# Recognition of ThiS by an antibody Fv

A glutamate lies among the hydrophobic strand residues of ThiS, a bacterial thiamine biosynthesis protein, and offers its carboxylate to a loop of an antibody Fv. All structures and outcomes here are predictions, drawn from computer models of the interface rather than from measurement.

Target: MDLFVNGVKETAEPCTIDQLVARKGLAPGALVVELNQQIIKQEQWSITPLKDGDRLELLSFVGGG

Starting Fv: VH: QVQLQQPGAELVKPGASVKLSCKASGYVSLLIEFHWVKQRPGRGLEWIGRILLYNGDTKYNEKFKSKATLTVDKPSSTAYMQLSSLTSEDSAVYYCARPHSAGRVLLDYWGQGTTVTVSS VL: QAVVTQESALTTSPGETVTLTCRSSTGAVTTSNYANWVQEKPDHLFTGLIGGTSNRAPGVPARFSGSLIGNKAALTITGAQTEDEAIYFCALLYDGVLVFGGGTKLTVL

Co-folded model of the target and the binder:
């Protein structure tokens, strides 16, 4: 499937938000996730599947980068 | 297509306050920040501060910490900057700018600027 | 407070390669300074070109590239065009605070 992550298109295997975050090596507690203009709380990541064409924005509290 | 809408001009009296607006249009992530920048002739650009849309967190240039107050209205994707205790030194063009996406090019889209004139 | 320094003016010709630099008073510019480049054209028309040292904004022509050269941030225009005549500002990030350089006036003759 094709995703847009922070405005950059990438190809990914079918996964949930928590699996994508882990695959990218990102610390869950320092991260805010928006899927298709909706903030997704960390407790919902494991039950939120990603679909072809989904737009994710990932914001780390450490700042830009 | 216009990405950031600012009013063109504000004429204000010394000692007053003014509240400038910056409305984002199109697809707008909640995880973007709005930056505010001051330009006076011959003085280049000065970064005032930034505010995150989704939670209102701010960071200010120390020089402007007592002059500017940044706020946002999340439902309308609109950022505001209030300038207080206006003097002639505050007469300038004030821009807002934002990234296209979180954590990428920080100053990607710019508004047309609001010209603030502080009349004596 | 950090001071960010740019060439005040540079002249180039159409088709030439020109490099603008951005120096920090605090030392070598690194990726942590998250260098941004902004173009100002007449009538205060501002557009972002580069962020995070080398990331091109969407829609920016490929002739614009960003890098670190000799302890400075650099903007390179490979094959300059007459419409590239503008003022170019860099901005460097220091602990969450952006600091602009004085701007470089690029003339294309």
């Amino acid at each position: 499937m094709d995703l847009f992550v922070n405005g950059v298109k990438e190809t990914a295997e079918p996964c949930t938000i928590d699996q994508l975050v882990a695959r990218k090596g990102l610390a869950p507690g320092a991260l805010v996730v928006e899927l298709n203009q909706q903030i997704i709380k960390q407790e919902q990541w494991s039950i939120t599947p990603l679909k072809d064409g989904d737009r994710l924005e990932l914001l780390s509290f450490v700042g830009g980068g | 297509q216009v990405q950031l809408q600012q009013p063109g001009a504000e004429l204000v009296k010394p000692g007053a306050s003014v509240k400038l607006s910056c409305k984002a249009s199109g697809y707008v992530s909640l995880l973007i920040e709005f930056h505010w920048v001051k330009q006076r002739p011959g003085r280049g650009l000065e970064w005032i501060g930034r505010i995150l849309l989704y939670n209102g967190d701010t960071k200010y240039n120390e020089k402007f910490k007592s002059k500017a107050t940044l706020t946002v209205d999340k439902p309308s994707s609109t950022a505001y900057m209030q300038l207080s205790s206006l003097t002639s030194e505050d007469s300038a063009v004030y821009y807002c700018a934002r990234p296209h996406s979180a954590g990428r090019v920080l100053l990607d889209y710019w508004g047309q600027g609001t010209t603030v004139t502080v009349s004596s | 407070q950090a001071v960010v320094t740019q060439e005040s003016a540079l002249t180039t010709s159409p088709g030439e390669t020109v490099t603008l630099t951005c120096r920090s008073s605090t030392g070598a510019v690194t990726t942590s300074n998250y260098a941004n480049w902004v173009q100002e054209k007449p009538d205060h028309l501002f557009t972002g070109l580069i962020g995070g040292t080398s990331n091109r904004a969407p829609g920016v022509p490929a002739r614009f590239s960003g890098s670190l050269i000799g302890n400075k941030a650099a903007l390179t225009i490979t094959g300059a065009q007459t419409e590239d005549e503008a003022i170019y500002f860099c901005a460097l990030l220091y602990d969450g605070v952006l600091v602009f350089g004085g701007g470089t006036k690029l003339t294309v003759l």

Numbering runs sequentially along each chain. The glutamate is target E34, which hydrogen-bonds to heavy-chain S29 and the backbone of heavy-chain L30, both in CDR-H1. Target V32, I39 and L59 provide a greasy surface nearby, while E57, Q37, R55 and N6 add polar groups. Each trial mutates the template, meaning the best design so far.

## Trial 1

With heavy-chain Y27F/Y54L and light-chain Y34W, predicted affinity falls. In the template, heavy-chain Y27 of CDR-H1 rests against target Q37 and R55, and heavy-chain Y54 of CDR-H2 covers target V32. Light-chain Y34 only grazes target G65. The variant has no reliable pose, so a role for the missing hydroxyls or the lost ring at 54 is conjecture.

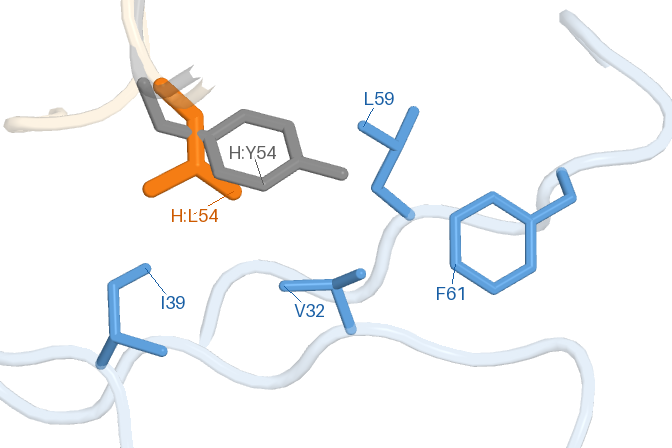
Heavy-chain Y54L is overlaid on the template pose near target V32, I39, L59 and F61, with the old side chain gray, the new one orange and the target blue. Dashes in these pictures mark polar contacts in a single prediction; only those that persist from model to model count as bonds in the text.

## Trial 2

Heavy-chain S29L/L30I makes predicted affinity fall sharply. Both positions hydrogen-bond to target E34 in the template, and L30 also leans on target I39. Leucine has no hydroxyl to offer a carboxylate, and isoleucine branches close to the bonding backbone. Either could explain why the variant cannot be placed with confidence.

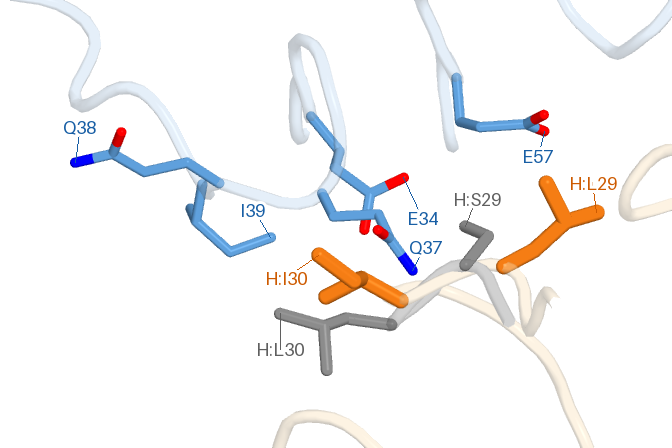
Heavy-chain S29L/L30I is superimposed on the template pose beside target E34, I39 and E57.

## Trial 3

Predicted affinity falls steeply for heavy-chain L30V/L31Y. The template's L31 nestles among target V32, E34, I39, E57 and L59. A long, rigid tyrosine may not fit that space, while valine shortens the reach from position 30 toward target I39. No dependable binding mode emerges.

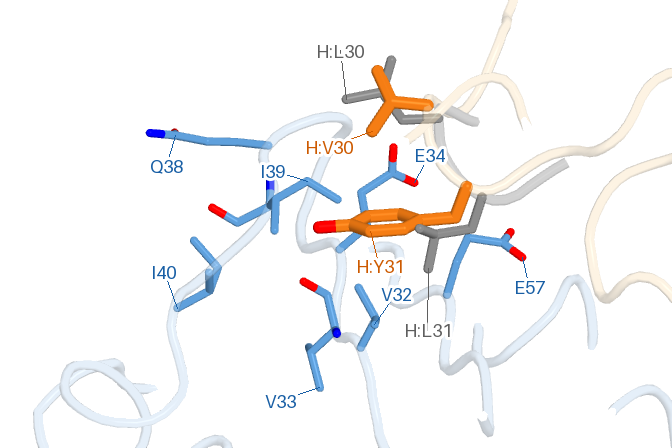
Heavy-chain L30V/L31Y is overlaid on the template pose near target V32, E34 and I39.

## Trial 4

Combining heavy-chain Y54G with light-chain Y34S brings a large fall in predicted affinity. Glycine leaves nothing to cover target V32, and serine removes the ring near target G65. The first looks the more substantial loss, although the mutations come together and the new pose is uncertain.

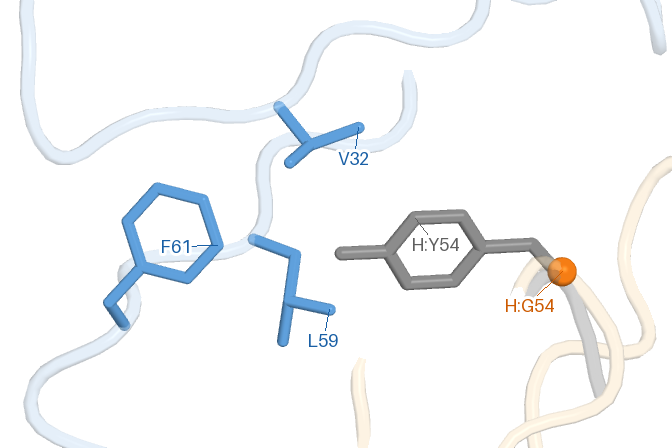
Heavy-chain Y54G is shown on the template pose with target V32, L59 and F61.

## Trial 5

For heavy-chain Y27H/S29M/S101A, predicted affinity falls a long way. Histidine offers less surface to target Q37 and R55, methionine cannot donate serine's hydrogen bond to target E34, and alanine trims a CDR-H3 residue lying against target N6. Without a trustworthy pose, these effects remain inferences.

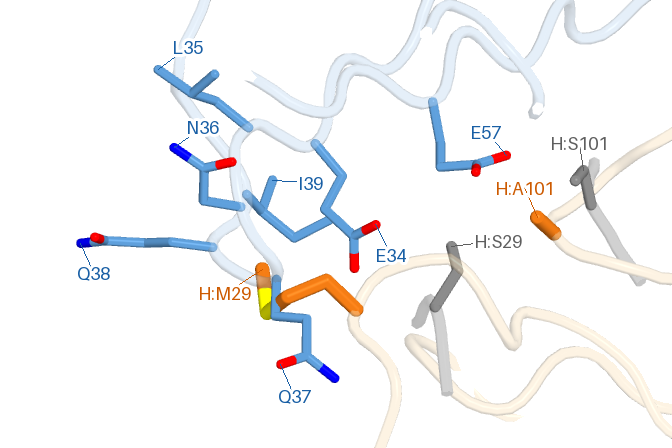
Heavy-chain S29M/S101A is superimposed on the template pose near target E34, Q37 and E57.

## Trial 6

Heavy-chain S29Y/Y54L/S101F also produces a steep fall in predicted affinity. Rings replace the small serines beside target E34 and N6, while the ring over target V32 disappears. Tyrosine retains a hydroxyl at 29 but holds it much farther out, probably beyond the position needed for the original bond. The complex finds no convincing arrangement.

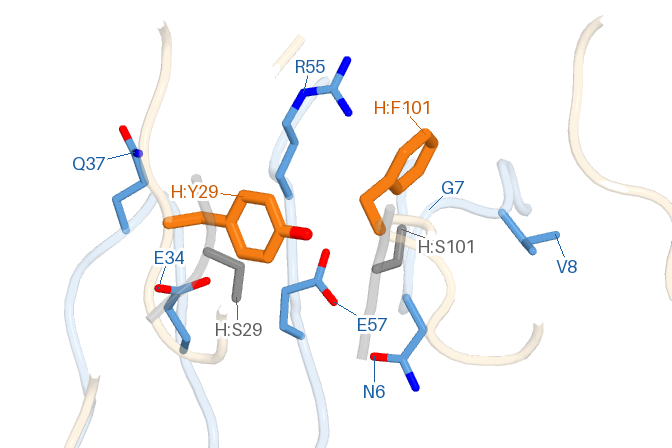
Heavy-chain S29Y/S101F is overlaid on the template pose among target N6, G7, E34 and E57.

## Trial 7

On introducing heavy-chain S29K/L30R/Y54V, predicted affinity falls heavily. Positive charges might seem suited to target E34 and E57, but these long side chains replace a compact hydrogen-bond donor and the leucine against target I39. Valine also offers target V32 less surface. The pose is unresolved, suggesting that opposite charge cannot make up for the altered shapes.

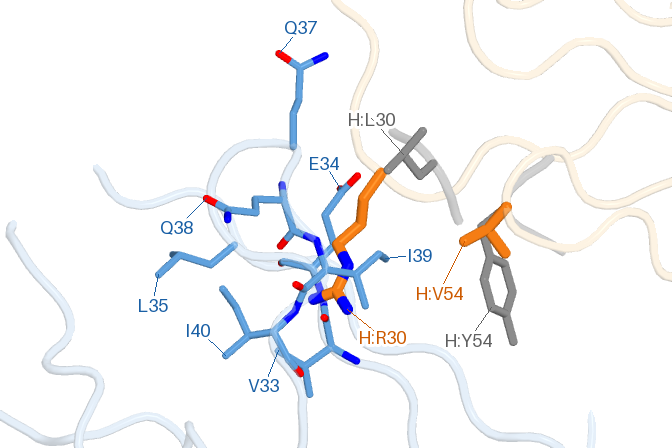
Heavy-chain L30R/Y54V is shown on the template pose near target E34, Q37 and I39.

## Trial 8

Heavy-chain L106E with light-chain Y94I makes predicted affinity rise. Neither position, in CDR-H3 and CDR-L3 respectively, touches the target steadily before or after. New contacts appear elsewhere in the heavy chain: Y27 hydrogen-bonds to target E57, L52 meets target L59, and R104 bonds to the backbone of target N6. The mutations may act indirectly by adjusting the loops, and both pass into the template.

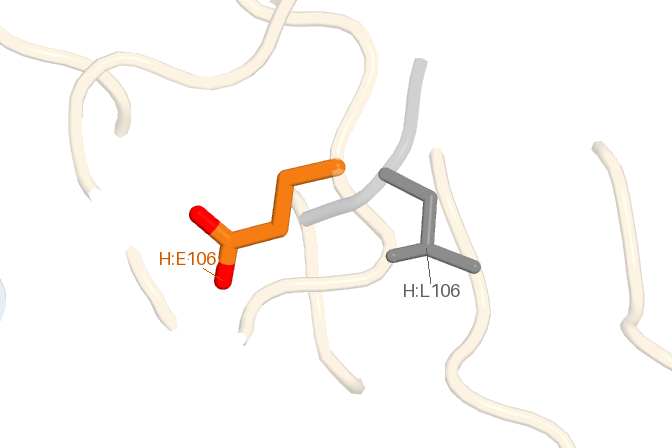
Heavy-chain L106E is shown with no target residue close enough to draw.

## Trial 9

Predicted affinity falls markedly with heavy-chain S29D/A102N/V105T. Aspartate would put a negative charge where serine bonds to the acidic target E34. The template's A102, in CDR-H3, makes backbone hydrogen bonds to target N6 and E57, a close approach that asparagine could disturb. Heavy-chain V105 has no lasting target contact, and the variant's own contacts cannot be established.

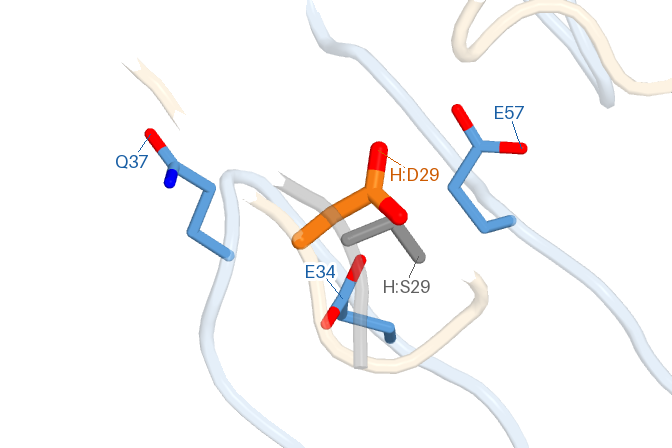
Heavy-chain S29D is overlaid on the template pose beside target E34, Q37 and E57.

## Trial 10

The heavy-chain combination Y27W/L31Q/A102G gives a large fall in predicted affinity. Tryptophan lacks the hydroxyl that can bond to target E57, and glutamine brings an amide to the greasy target V32 and L59. Glycine keeps the backbone at 102 but removes the methyl group and adds flexibility. Any of these might contribute to the ill-defined pose.

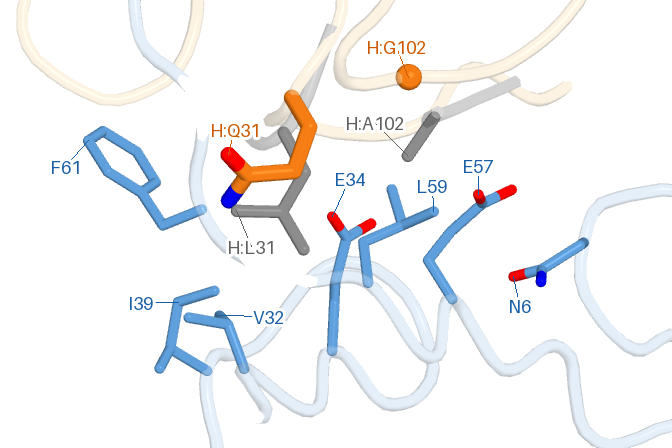
Heavy-chain L31Q/A102G is shown with target N6, V32, E34, E57 and L59.

## Trial 11

With heavy-chain E33D/S101G, predicted affinity rises. Position 33 in CDR-H1 makes no steady target contact with either acid. S101 packs against target N6 and bonds to its backbone, whereas glycine merely brushes target N6, G7 and E57. Heavy-chain R104 also loses its bond to N6, but now rests on target L59, and heavy-chain H100 settles against target G7. Glycine may let CDR-H3 reseat itself, though its effect cannot be separated from that of E33D. Both mutations are kept.

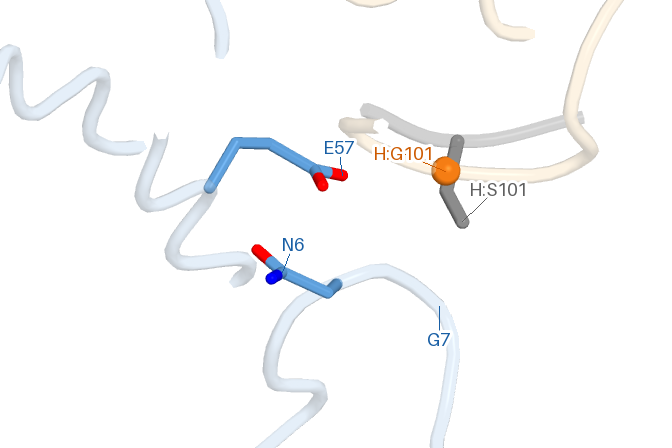
Heavy-chain S101G is shown beside target N6, G7 and E57.

## Trial 12

Heavy-chain S29Y/L30V sends predicted affinity into a steep fall. The template still uses both positions to hold target E34, with L30 also against target I39. A bulky ring followed by a shorter, branched side chain plausibly distorts this stretch of CDR-H1, and no credible pose results.

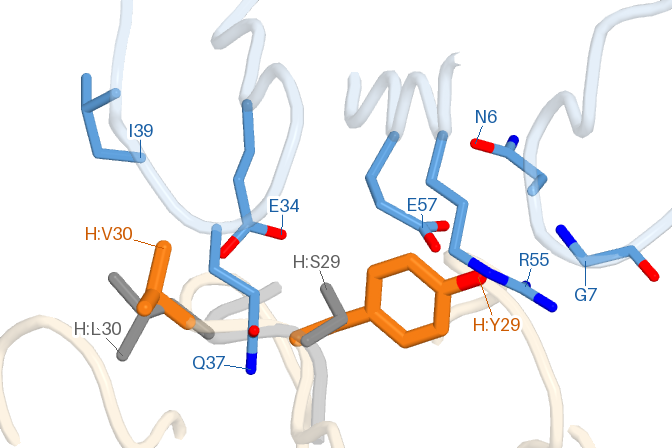
Heavy-chain S29Y/L30V is superimposed on the template pose near target E34, I39 and E57.

## Trial 13

Predicted affinity rises with heavy-chain L53G/R104L/D108H. Positions 53 in CDR-H2 and 108 in CDR-H3 have no steady target contact in either form. R104 lies on target L59, while its leucine replacement just skims target N6. Heavy-chain I32 gains packing against target E57 as heavy-chain S29 gives it up. These small shifts do not clearly explain the gain. All three mutations join the template.

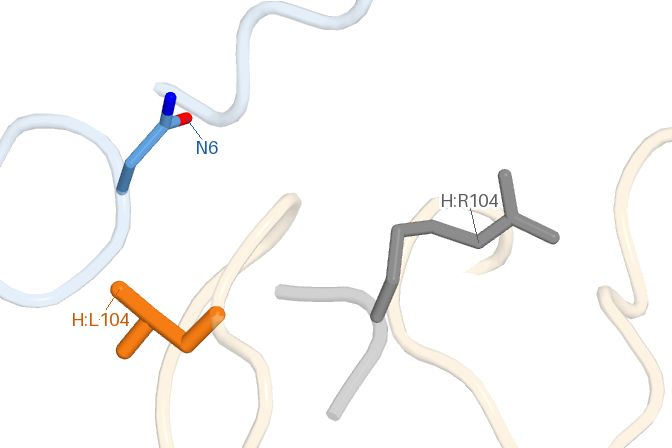
Heavy-chain R104L is shown near target N6, with the old binder overlaid on the new pose.

## Trial 14

For heavy-chain A102K/G103F, predicted affinity falls sharply. A102 sits against target E57 and bonds to it through the backbone, while G103 lightly touches target L59. Lysine and phenylalanine look chemically matched to those partners, yet the variant has no secure placement. The tip of CDR-H3 may lie too close to the target for such bulk.

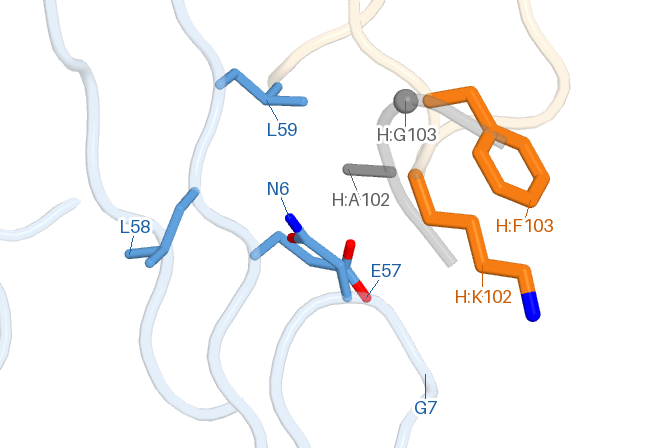
Heavy-chain A102K/G103F is shown with target N6, G7, E57 and L59.

## Trial 15

Heavy-chain S29G/G101K leads to a large fall in predicted affinity. Glycine removes the hydroxyl that bonds to target E34, and lysine puts a long chain where the loop just clears target N6, G7 and E57. A lost bond and crowding are both plausible, but the pose is too uncertain to distinguish them.

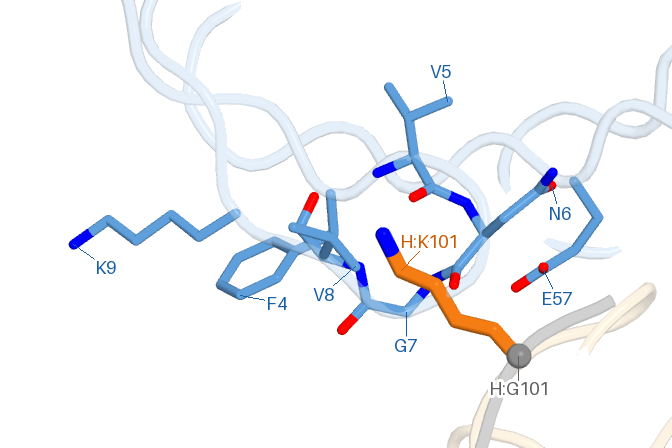
Heavy-chain G101K is overlaid on the template pose near target N6, G7 and E57.

## Trial 16

With heavy-chain Y27F/V28E, predicted affinity falls far below the template's. Phenylalanine keeps the ring that lies against target Q37, R55 and E57, but cannot form tyrosine's hydrogen bond to E57. V28 bonds to target Q37 through its backbone, which glutamate could also do, though it adds negative charge near an acidic surface. No reliable structure confirms either explanation.

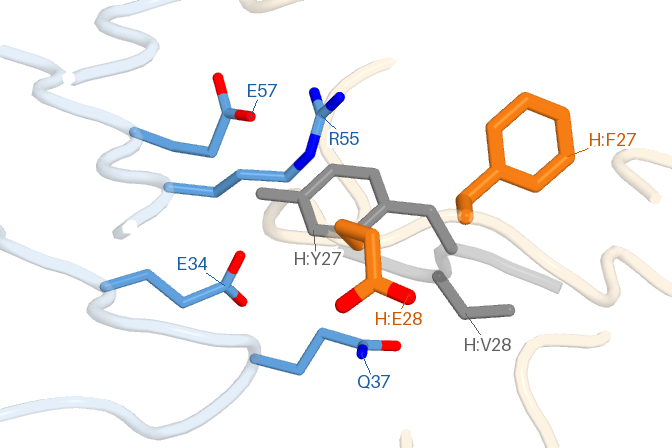
Heavy-chain Y27F/V28E is shown on the template pose with target E34, Q37, R55 and E57.

## Trial 17

A steep fall in predicted affinity follows heavy-chain S29G/L31E/G103S. The donor to target E34 is again missing, and a carboxylate replaces the leucine among target V32, L59, E34 and E57, risking both burial of charge and repulsion. Serine also enlarges the glycine near target L59. The binding mode is left undetermined.

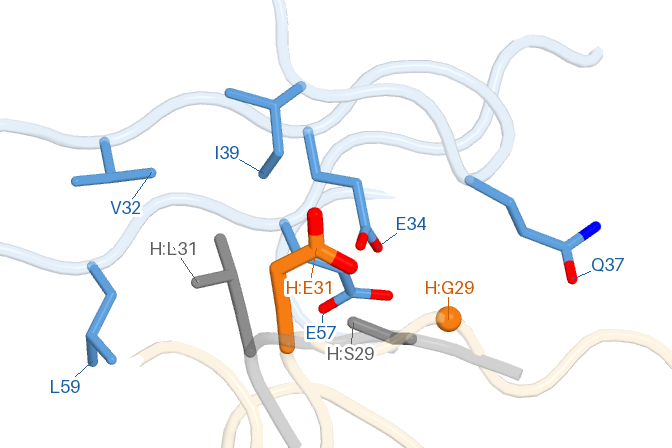
Heavy-chain S29G/L31E is superimposed on the template pose among target V32, E34, E57 and L59.

## Trial 18

Heavy-chain S29I/L52S causes predicted affinity to fall greatly, and the pose becomes unreliable. Isoleucine cannot supply the side-chain bond to target E34, while serine withdraws the CDR-H2 leucine from target L59 and F61. The pair probably mismatches both surfaces, offering hydrocarbon to a charge and a hydroxyl to a hydrophobic patch.

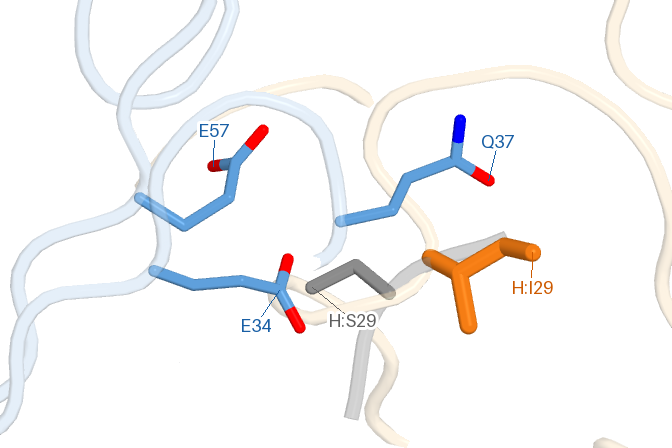
Heavy-chain S29I is overlaid on the template pose beside target E34, Q37 and E57.

## The resulting design

The best design comes from trial 13 and carries heavy-chain E33D/L53G/S101G/R104L/L106E/D108H with light-chain Y94I. Its predicted affinity is far above that of the starting Fv, and its interface is modelled with moderate confidence.

Final Fv: VH: QVQLQQPGAELVKPGASVKLSCKASGYVSLLIDFHWVKQRPGRGLEWIGRILGYNGDTKYNEKFKSKATLTVDKPSSTAYMQLSSLTSEDSAVYYCARPHGAGLVELHYWGQGTTVTVSS VL: QAVVTQESALTTSPGETVTLTCRSSTGAVTTSNYANWVQEKPDHLFTGLIGGTSNRAPGVPARFSGSLIGNKAALTITGAQTEDEAIYFCALLIDGVLVFGGGTKLTVL

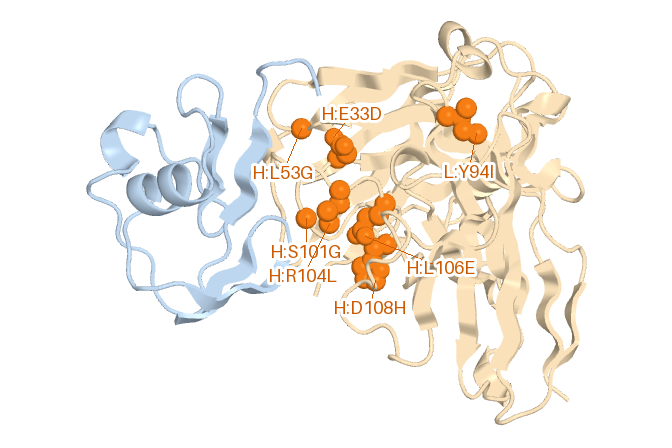
The final complex shows the target in pale blue, the binder in pale orange and the side chains that differ from the start as orange spheres.

## What ThiS asks of a binder

The predictions favor an interface carried by the heavy chain, with CDR-H1 at its center. Heavy-chain S29 and the backbone of L30 hold target E34, the backbone of V28 holds target Q37, and Y27 supplies a ring for target Q37 and R55 and a hydroxyl for target E57. Heavy-chain L31 provides a medium-sized hydrophobic side chain against target V32 and L59, with I32 alongside on target E57.

In CDR-H2, the models favor heavy-chain leucine at 52 against target L59 and F61, and tyrosine at 54 over target V32, I39 and F61. In CDR-H3, small residues at 101 to 103 appear to let the backbone of A102 reach target E57, while H100 bonds to the backbone of target G7.

The predictions discourage replacing heavy-chain S29, putting polar or bulky residues at 31, shrinking the CDR-H2 contacts and crowding the CDR-H3 tip. Every trial combines mutations, so these preferences are inferred from patterns. The predicted gains come from keeping heavy-chain residues 27 to 31 intact while changing peripheral CDR-H3 contacts and positions that do not steadily touch the target.